# Exploring a minibinder against a Xylariales CFEM domain protein

The target is an extracellular membrane protein from Xylariales that contains a CFEM domain.

Target sequence: MKSFHLATALATAGLLPATQATWCQLFYDDACTNSANGDTNFDCYNFDVFGSGGGFIQCHSTPNNNQQCLVHRCDDASCEGFSAYVVDADRSCINMKGAGPYYQLFLV

Starting binder sequence: MSRAEEIAEEVKEKAEEDKDKLKKRDVIPAILAVAVKNNASEEEAFEVLELLADEYGLDEKLKERFKKNYKELINQ

Backbone model:
């Protein structure tokens, strides 16, 4: 059984450390400048399949560390058929070798 | 404990942490993610799949999809 005594730590610290955030955005272009979904951030720990017509992905992490996202480019909303890619969360613009039509992201 | 057994245990820990979000079919991506994290060989990853298949109800169609995807993933 996991016991959590955060109340004591929160009362004494007064500040919480920054949480880990790892997310991606989808783009139409190979420079990742023409957003397919506006300014929407998709968490790399999001099990929901989402729609995007983008074919290029750019992933970020805060803090800036060696995080990676497992990216499924899904054939449809069920995501039973997909292509898989490991994408570094280092702001590189990565070609998904196709444009959606759906995605699912996982943290590696 | 073998390397594959250690990886399989890590997958189960990840699944437990996320049980409110993880569905049975989502165990495939969890196996892929953890196997990649551990730089598992093709043989090790397939062994992890077999260790977990009965517990998560993975049928032969899902196993074949995993094998295809892992082969493609490590050959990128």
């Amino acid at each position: 059984m996991k016991s959590f005594h955060l109340a004591t730590a929160l009362a004494t610290a007064g500040l919480l450390p920054a949480t880990q955030a790892t997310w991606c955005q989808l783009f139409y272009d190979d420079a990742c400048t023409n957003s397919a979904n506006g300014d929407t951030n998709f968490d790399c720990y999001n099990f929901d399949v989402f729609g995007s017509g983008g074919g290029f992905i750019q992933c970020h992490s805060t803090p800036n560390n060696n995080q990676q996202c497992l990216v499924h480019r899904c054939d449809d909303a069920s995501c039973e058929g997909f292509s898989a890619y490991v994408v570094d969360a280092d702001r590189s613009c990565i070609n998904m070798k196709g444009a959606g039509p759906y995605y699912q992201l996982f943290l590696v | 404990m073998s390397r594959a057994e250690e990886i399989a245990e890590e997958v189960k820990e990840k699944a437990e942490e996320d049980k409110d979000k993880l569905k049975k079919r989502d165990v495939i991506p969890a196996i892929l993610a953890v196997a990649v994290k551990n730089n598992a060989s093709e043989e090790e990853a397939f062994e992890v799949l077999e260790l977990l298949a009965d517990e998560y109800g993975l049928d032969e169609k899902l196993k074949e999809r995993f094998k295809k995807n892992y082969k493609e993933l490590i050959n990128q």

All structures and binding effects described here are predicted, and none has been measured.

## 1. D26S

Should D26S go into the affinity-maturation round? No; it is predicted to undermine binding, so the starting design remains the current lead. Binder D26 sits in a loop and hydrogen-bonds to target Q104. With the shorter, uncharged serine, the binder cannot be placed reliably on the target, so it is unclear whether that bond is what matters.

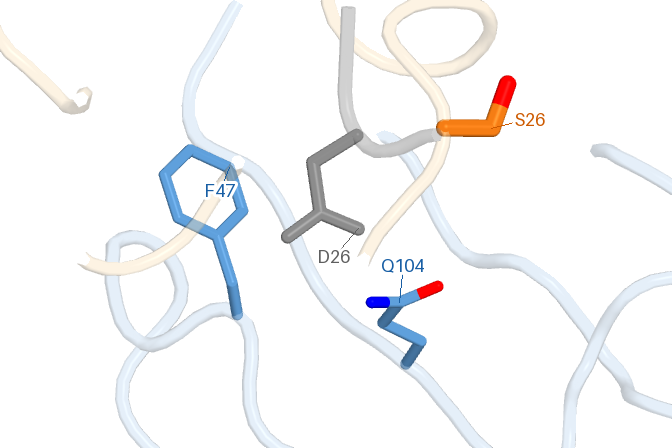
D26S beside target F47 and Q104, with the old side chain in gray, the new one in orange and target residues in blue. Throughout, dashed lines are the polar contacts of just the one model drawn; the discussion ignores those that don't recur across predictions.

## 2. R25M/R65T

Is the R25M/R65T mutant a stronger binder than the current lead, or a weaker one? It is predicted to be stronger, and it becomes the current lead.

In the binder loop, R25 hydrogen-bonds to the backbone of target S78, whereas M25 rests against target E80. On binder helix 4, T65 keeps the arginine's contact with target F82 but gives up its packing and backbone hydrogen bond with target E80. Binder N69 also gains hydrogen bonds to the backbone of target F82 and A84. A smaller residue at 65 may let the helix settle against that strand, though this mutant cannot separate the two replacements.

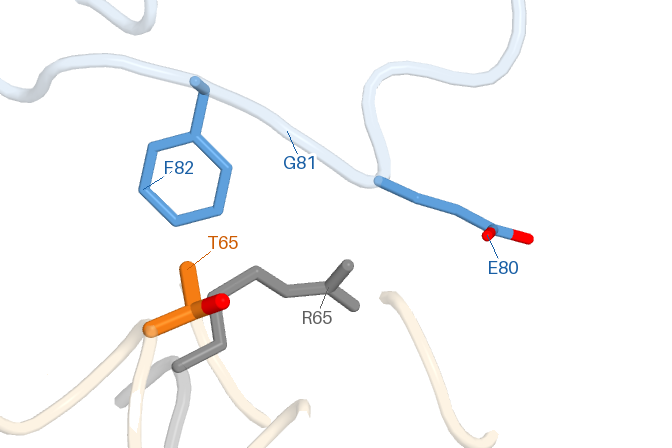
R65T with target E80, G81 and F82.

## 3. V34I/T65E

Is V34I/T65E likely to harm binding? Yes, severe harm is predicted, and neither replacement is kept. Binder V34, on helix 2, has no lasting target contact, while T65 lies against target F82. The mutant has no dependable bound structure. Glutamate might be repelled by nearby target E80, or isoleucine might crowd the binder's fold.

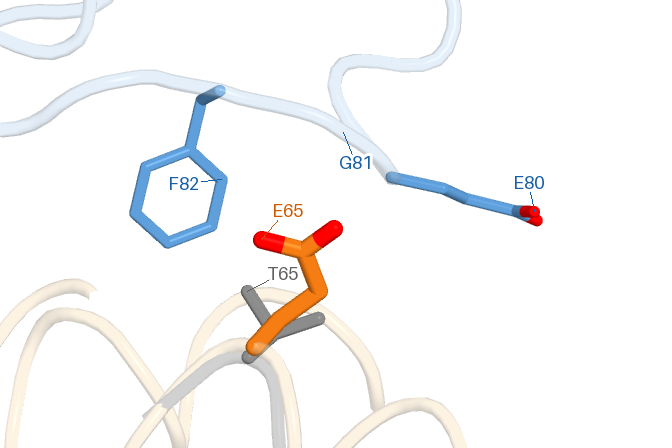
T65E with target E80, G81 and F82.

## 4. L62Q

What is the net effect on binding when the current lead receives L62Q? A net gain is predicted, and this mutant takes over as the current lead. Neither leucine nor glutamine at this helix 4 position touches the target consistently. Elsewhere, binder M25 moves from target E80 to F47, an aromatic partner well suited to methionine, and binder N69 adds packing against target S83. The benefit therefore appears indirect.

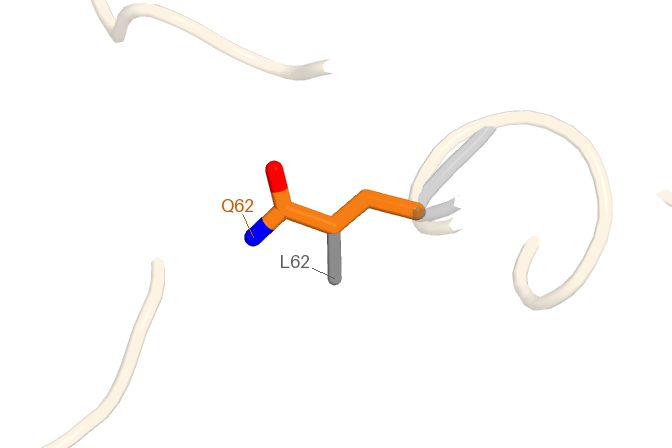
L62Q, with the old binder overlaid on the new pose and no target residue close enough to draw.

## 5. L32M/Q76R

How does binding shift, if at all, with L32M/Q76R? Predicted binding shifts sharply downward, so the current lead stays. Binder L32, on helix 2, sits against target F82, and the terminal Q76 only grazes target A84 and Y85. No trustworthy pose emerges for the mutant. Flexible methionine may fit the aromatic surface less well than branched leucine, but the arginine could also be responsible.

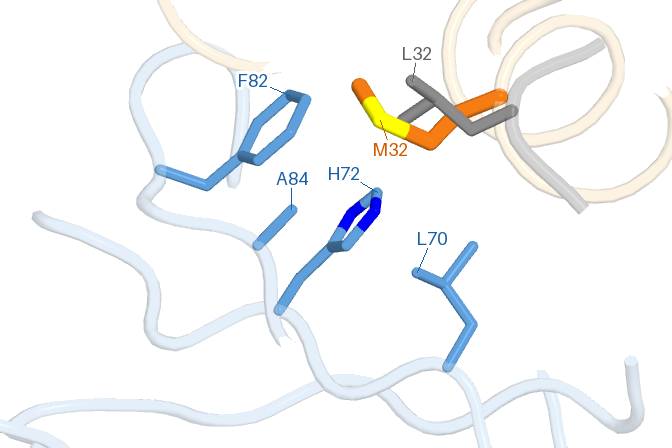
L32M with target L70, H72, F82 and A84.

## 6. I31M

Should I31M be carried into affinity maturation? Yes; it is predicted to boost binding greatly, and it joins the current lead. Neither side chain at this helix 2 position holds a contact with the target. Binder K14 gains a hydrogen bond to the backbone of target L107, while binder D18 lets go of target Y45 and binder K21 leaves target F47. Methionine may adjust how the binder's helices fit together, but the contacts alone do not explain so large a gain.

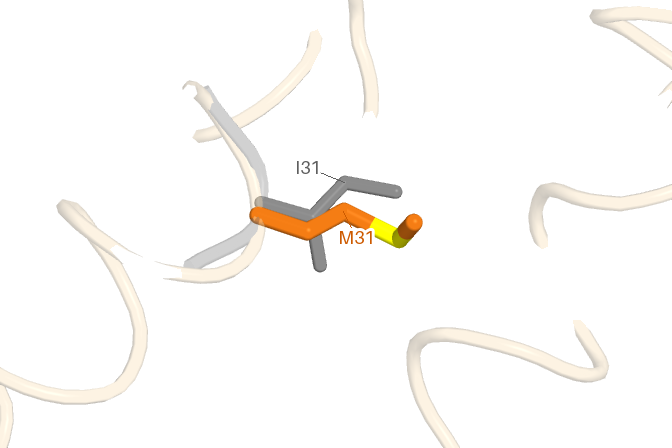
I31M, with no target residue near enough to show.

## 7. D26S

Does D26S, now made in the current lead, give a stronger binder or a weaker one? A much weaker one is predicted, and D26 stays. Here neither aspartate nor serine has a steady target partner. However, binder K23 loses its salt bridge to target D48, and binder M25 trades target F47 for Q104. Since serine fares badly whether or not D26 starts out touching the target, the aspartate may chiefly support the loop's shape.

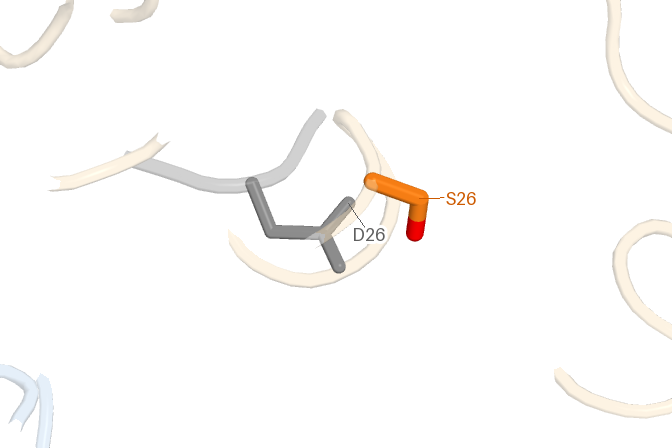
D26S, with no target residue within drawing range.

## 8. P29Y/N69V

Is P29Y/N69V likely to be harmful to binding? Yes, it is predicted to be very harmful, and the pair is dropped.

On binder helix 2, P29 nestles against target H72 and F106, whereas tyrosine meets target F47 and F106. On helix 4, V69 still touches target F82 and A84, but it loses target S83 and lacks the amide for hydrogen bonding to the strand. Binder K23 also parts from target D48, and binder I28 from target F82. New contacts from binder K21 to target F47 and from binder Q76 to target A84 and Y85 apparently do not compensate. Either replacement could drive the loss.

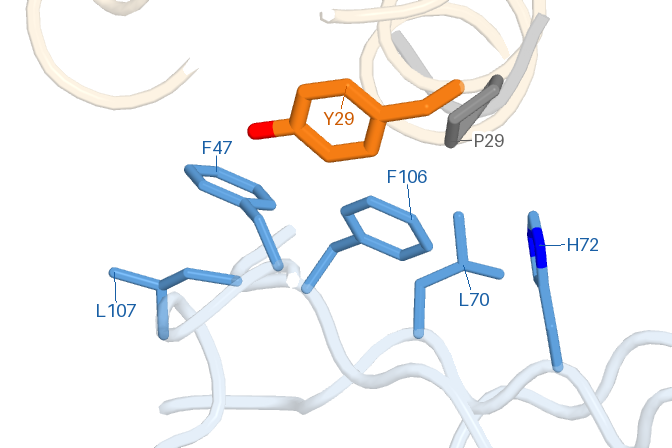
P29Y with target F47, L70, H72, F106 and L107.

## 9. D20L

What is the net effect of putting D20L into the current lead? A large loss in binding is predicted, so D20 is retained. This loop position makes no regular target contact with either side chain. Binder L22 gains contact with target F47, but binder M25 leaves target F47 and F106, and the salt bridge from binder K23 to target D48 breaks. A hydrophobic residue in place of aspartate plausibly rearranges the loop.

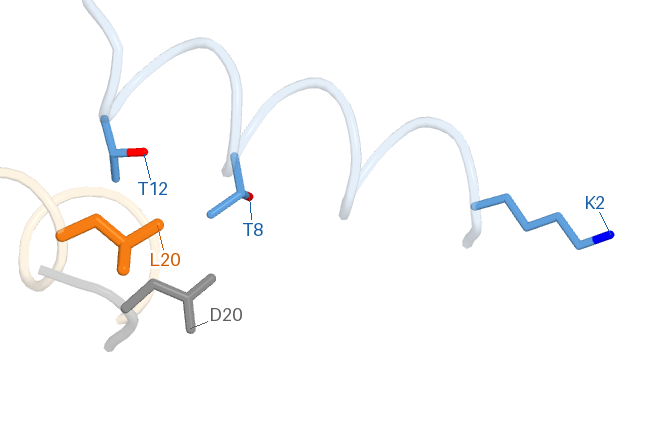
D20L with target K2, T8 and T12.

## 10. M25R

Which way, if any, does binding move with M25R? It moves downward in the prediction, and M25 stays. Restoring the binder's original arginine exchanges packing against target F47 and F106 for a hydrogen bond to the backbone of target S78. Binder K21 picks up target F47, while binder K23 loses target D48. This single replacement suggests that, in the current lead, nonpolar contact with the aromatic rings is worth more than the polar bond.

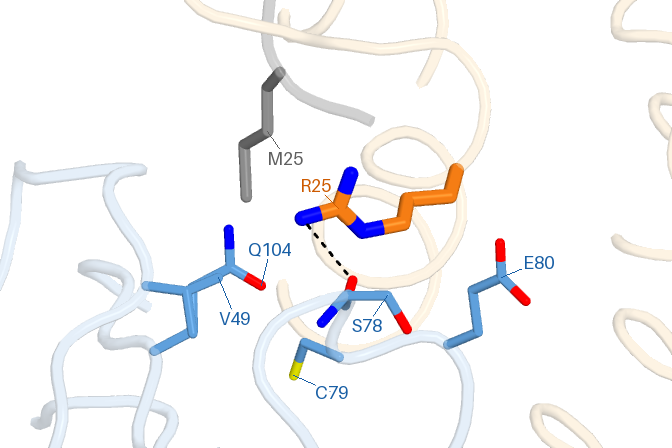
M25R with target V49, S78, C79, E80 and Q104, the old binder overlaid on the new pose.

## 11. K19P

Does K19P belong in the affinity-maturation round? It is optional; predicted binding is about the same, and the current lead keeps K19. Neither residue at this loop position engages the target, and binder Q76 merely gains contact with target Y85. The loop seems able to accept proline's restricted backbone here.

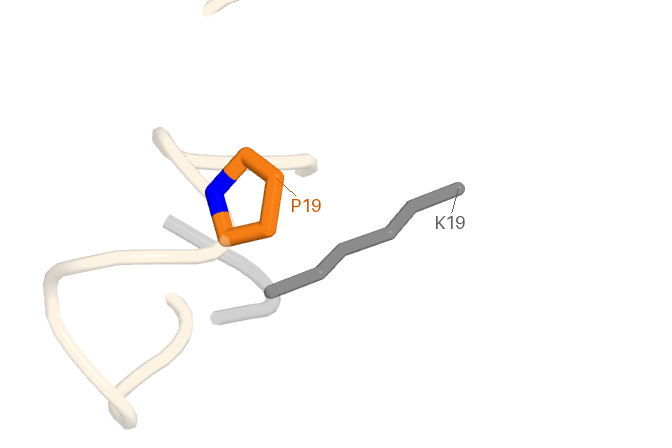
K19P, with no target residue close enough to draw.

## 12. L32S

Which better describes the L32S mutant, stronger or weaker than the current lead? It is predicted to be far weaker and is set aside. Binder L32 spans target L70 and F82, while serine reaches only L70. Binder I28 also loses target F82, and binder N69 loses its hydrogen bond to target A84, although binder L73 gains target L70. A small polar side chain probably leaves this hydrophobic patch poorly filled.

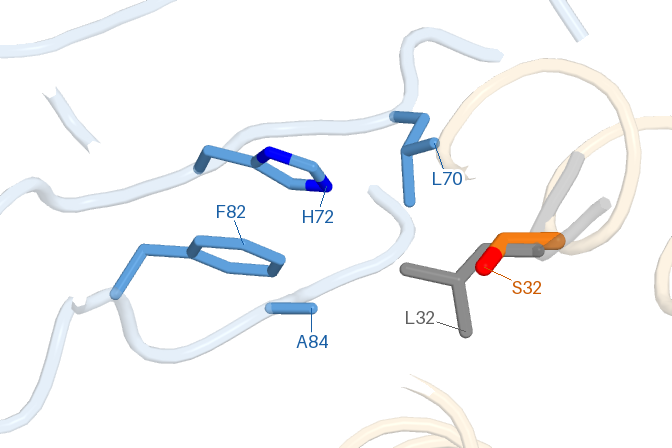
L32S with target L70, H72, F82 and A84.

## 13. L73R

Is L73R likely to hurt binding? Yes, the predicted damage is large, and L73 remains. This leucine on binder helix 4 covers target A84, Y85 and V86. The arginine mutant yields no reliable pose, so its contacts are unknown. A reasonable inference is that a long, charged side chain suits this largely nonpolar stretch of strand poorly.

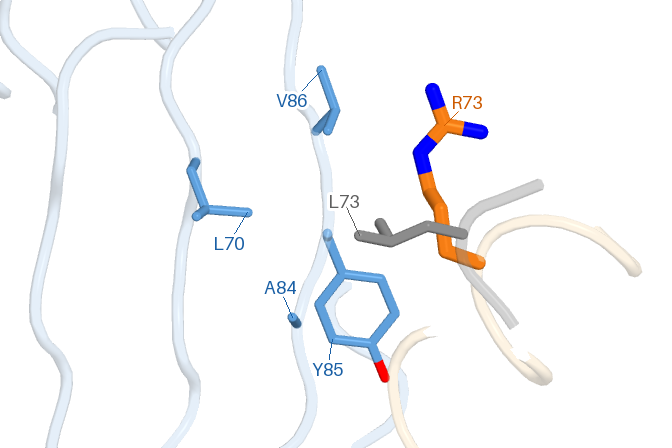
L73R with target L70, A84, Y85 and V86.

## 14. E17G/N69K

What is the overall effect of E17G/N69K on binding? A large net loss is predicted, and neither replacement goes forward.

Position 17, on binder helix 1, has no stable target contact before or after. Binder K69 retains the asparagine's packing and backbone hydrogen bond with target F82 but loses target S83 and A84. Binder I28 leaves target F82, while binder V36 and K37 reach target V108. Lysine may match the strand less well than a compact amide, but glycine may also destabilize its helix.

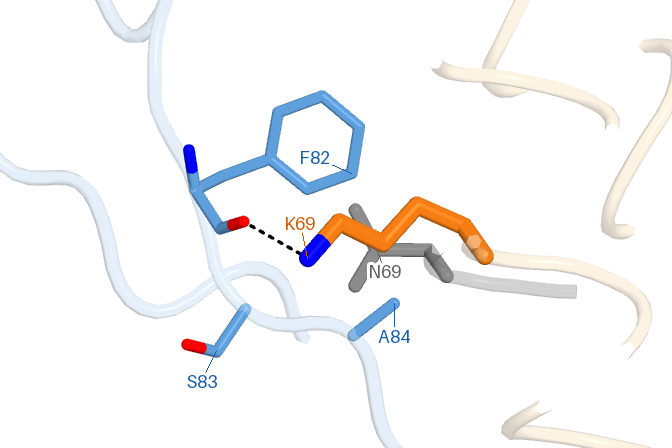
N69K with target F82, S83 and A84.

## 15. K21N

Does binding shift with K21N, and if so, how? No appreciable shift is predicted, so the current lead is unchanged. In the binder loop, K21 only brushes target Y45, and asparagine makes no persistent contact. That glancing touch appears to contribute little.

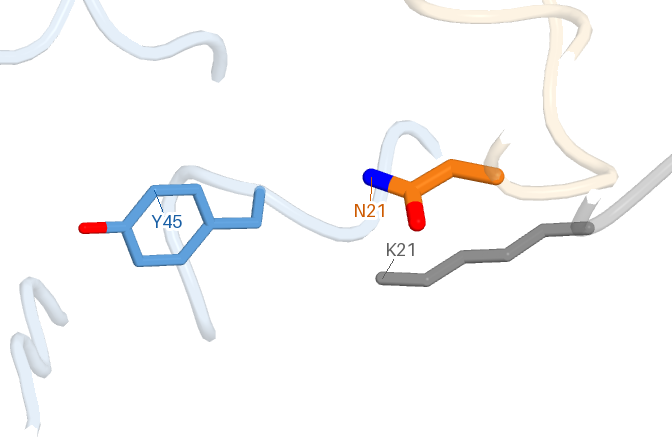
K21N with target Y45.

## 16. P29K

Should P29K go forward into affinity maturation? No; it is predicted to undermine binding badly.

Lysine keeps the proline's contacts with target H72 and F106, adds packing against target C79, F82 and Q104, and hydrogen-bonds to Q104 and the C79 backbone. Binder L22, V36 and L73 also gain target F47, V108 and L70, respectively. Yet binder K14, K23 and M25 lose their respective links to target L107, D48 and F47. Compact, rigid proline may seat the binder in a way that larger residues disturb, which would also fit the mutant containing P29Y.

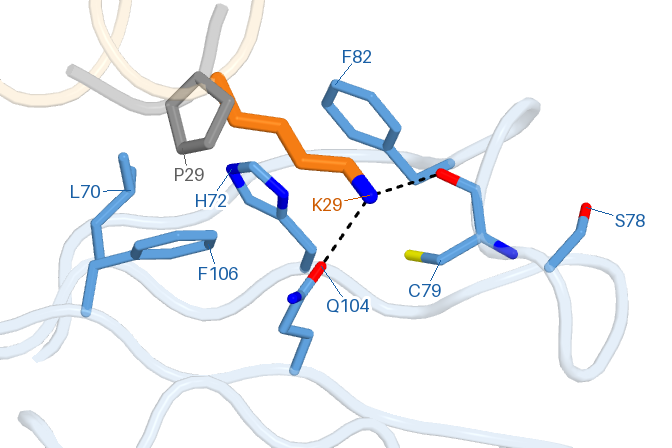
P29K with target L70, H72, S78, C79, F82, Q104 and F106.

## 17. K24L

Is the K24L mutant a stronger or a weaker binder than the current lead? It is predicted to be much weaker, so K24 is kept. This loop lysine only skims target F47, and leucine finds no steady partner. Its neighbors lose more: binder K23 separates from target D48, and binder M25 from target F47 and F106. As with D20L, leucine may favor a different loop shape.

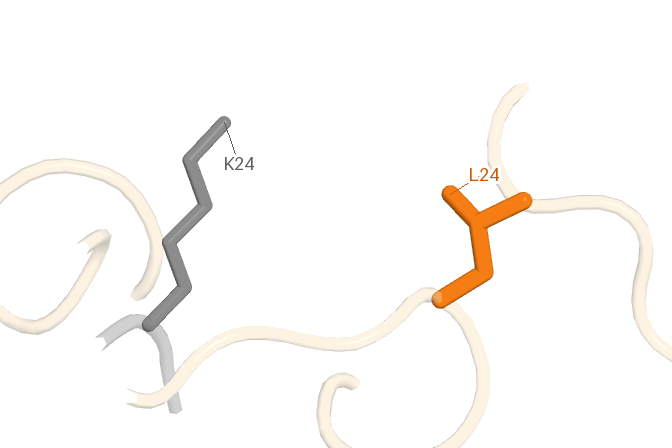
K24L, with the old binder overlaid on the new pose and no target residue near enough to show.

## What this target wants from a binder

The best design carries R25M/I31M/L62Q/R65T. It is predicted to bind far better than the starting design, and its interface is modelled with confidence.

Final binder sequence: MSRAEEIAEEVKEKAEEDKDKLKKMDVIPAMLAVAVKNNASEEEAFEVLELLADEYGLDEKQKETFKKNYKELINQ

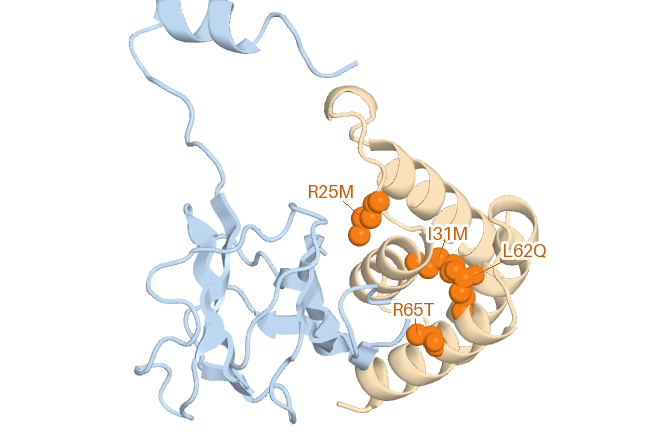
The whole final complex, with the target in pale blue, the binder in pale orange and side chains that differ from the start as orange spheres.

The predictions favor nonpolar side chains over the target's strands. On binder helix 2, I28 meets target F82, P29 fits against target H72 and F106, L32 spans target L70 and F82, and V36 touches target V86. On helix 4, a small T65 rests against target F82, L73 covers target A84 through V86, and the N69 amide hydrogen-bonds to the backbone of target F82 and A84.

Around this patch, the favored design has binder K14 bonding to the backbone of target L107, binder K23 pairing with target D48, and binder M25 lying against target F47 and F106. Charged D20, K24 and D26 seem to support the binder loop, while K19P and K21N are tolerated. Binder M31 and Q62 each improve predicted binding without steadily touching the target.

The predictions argue against serine at binder position 26 or 32, leucine at 20 or 24, arginine at 25 or 73, and lysine at 29. Replacing N69 also looks risky, though it is tested only in double mutants. Above all, they favor preserving the hydrophobic fit and the loop's hold on target F47 and D48 over adding new contacts at their expense.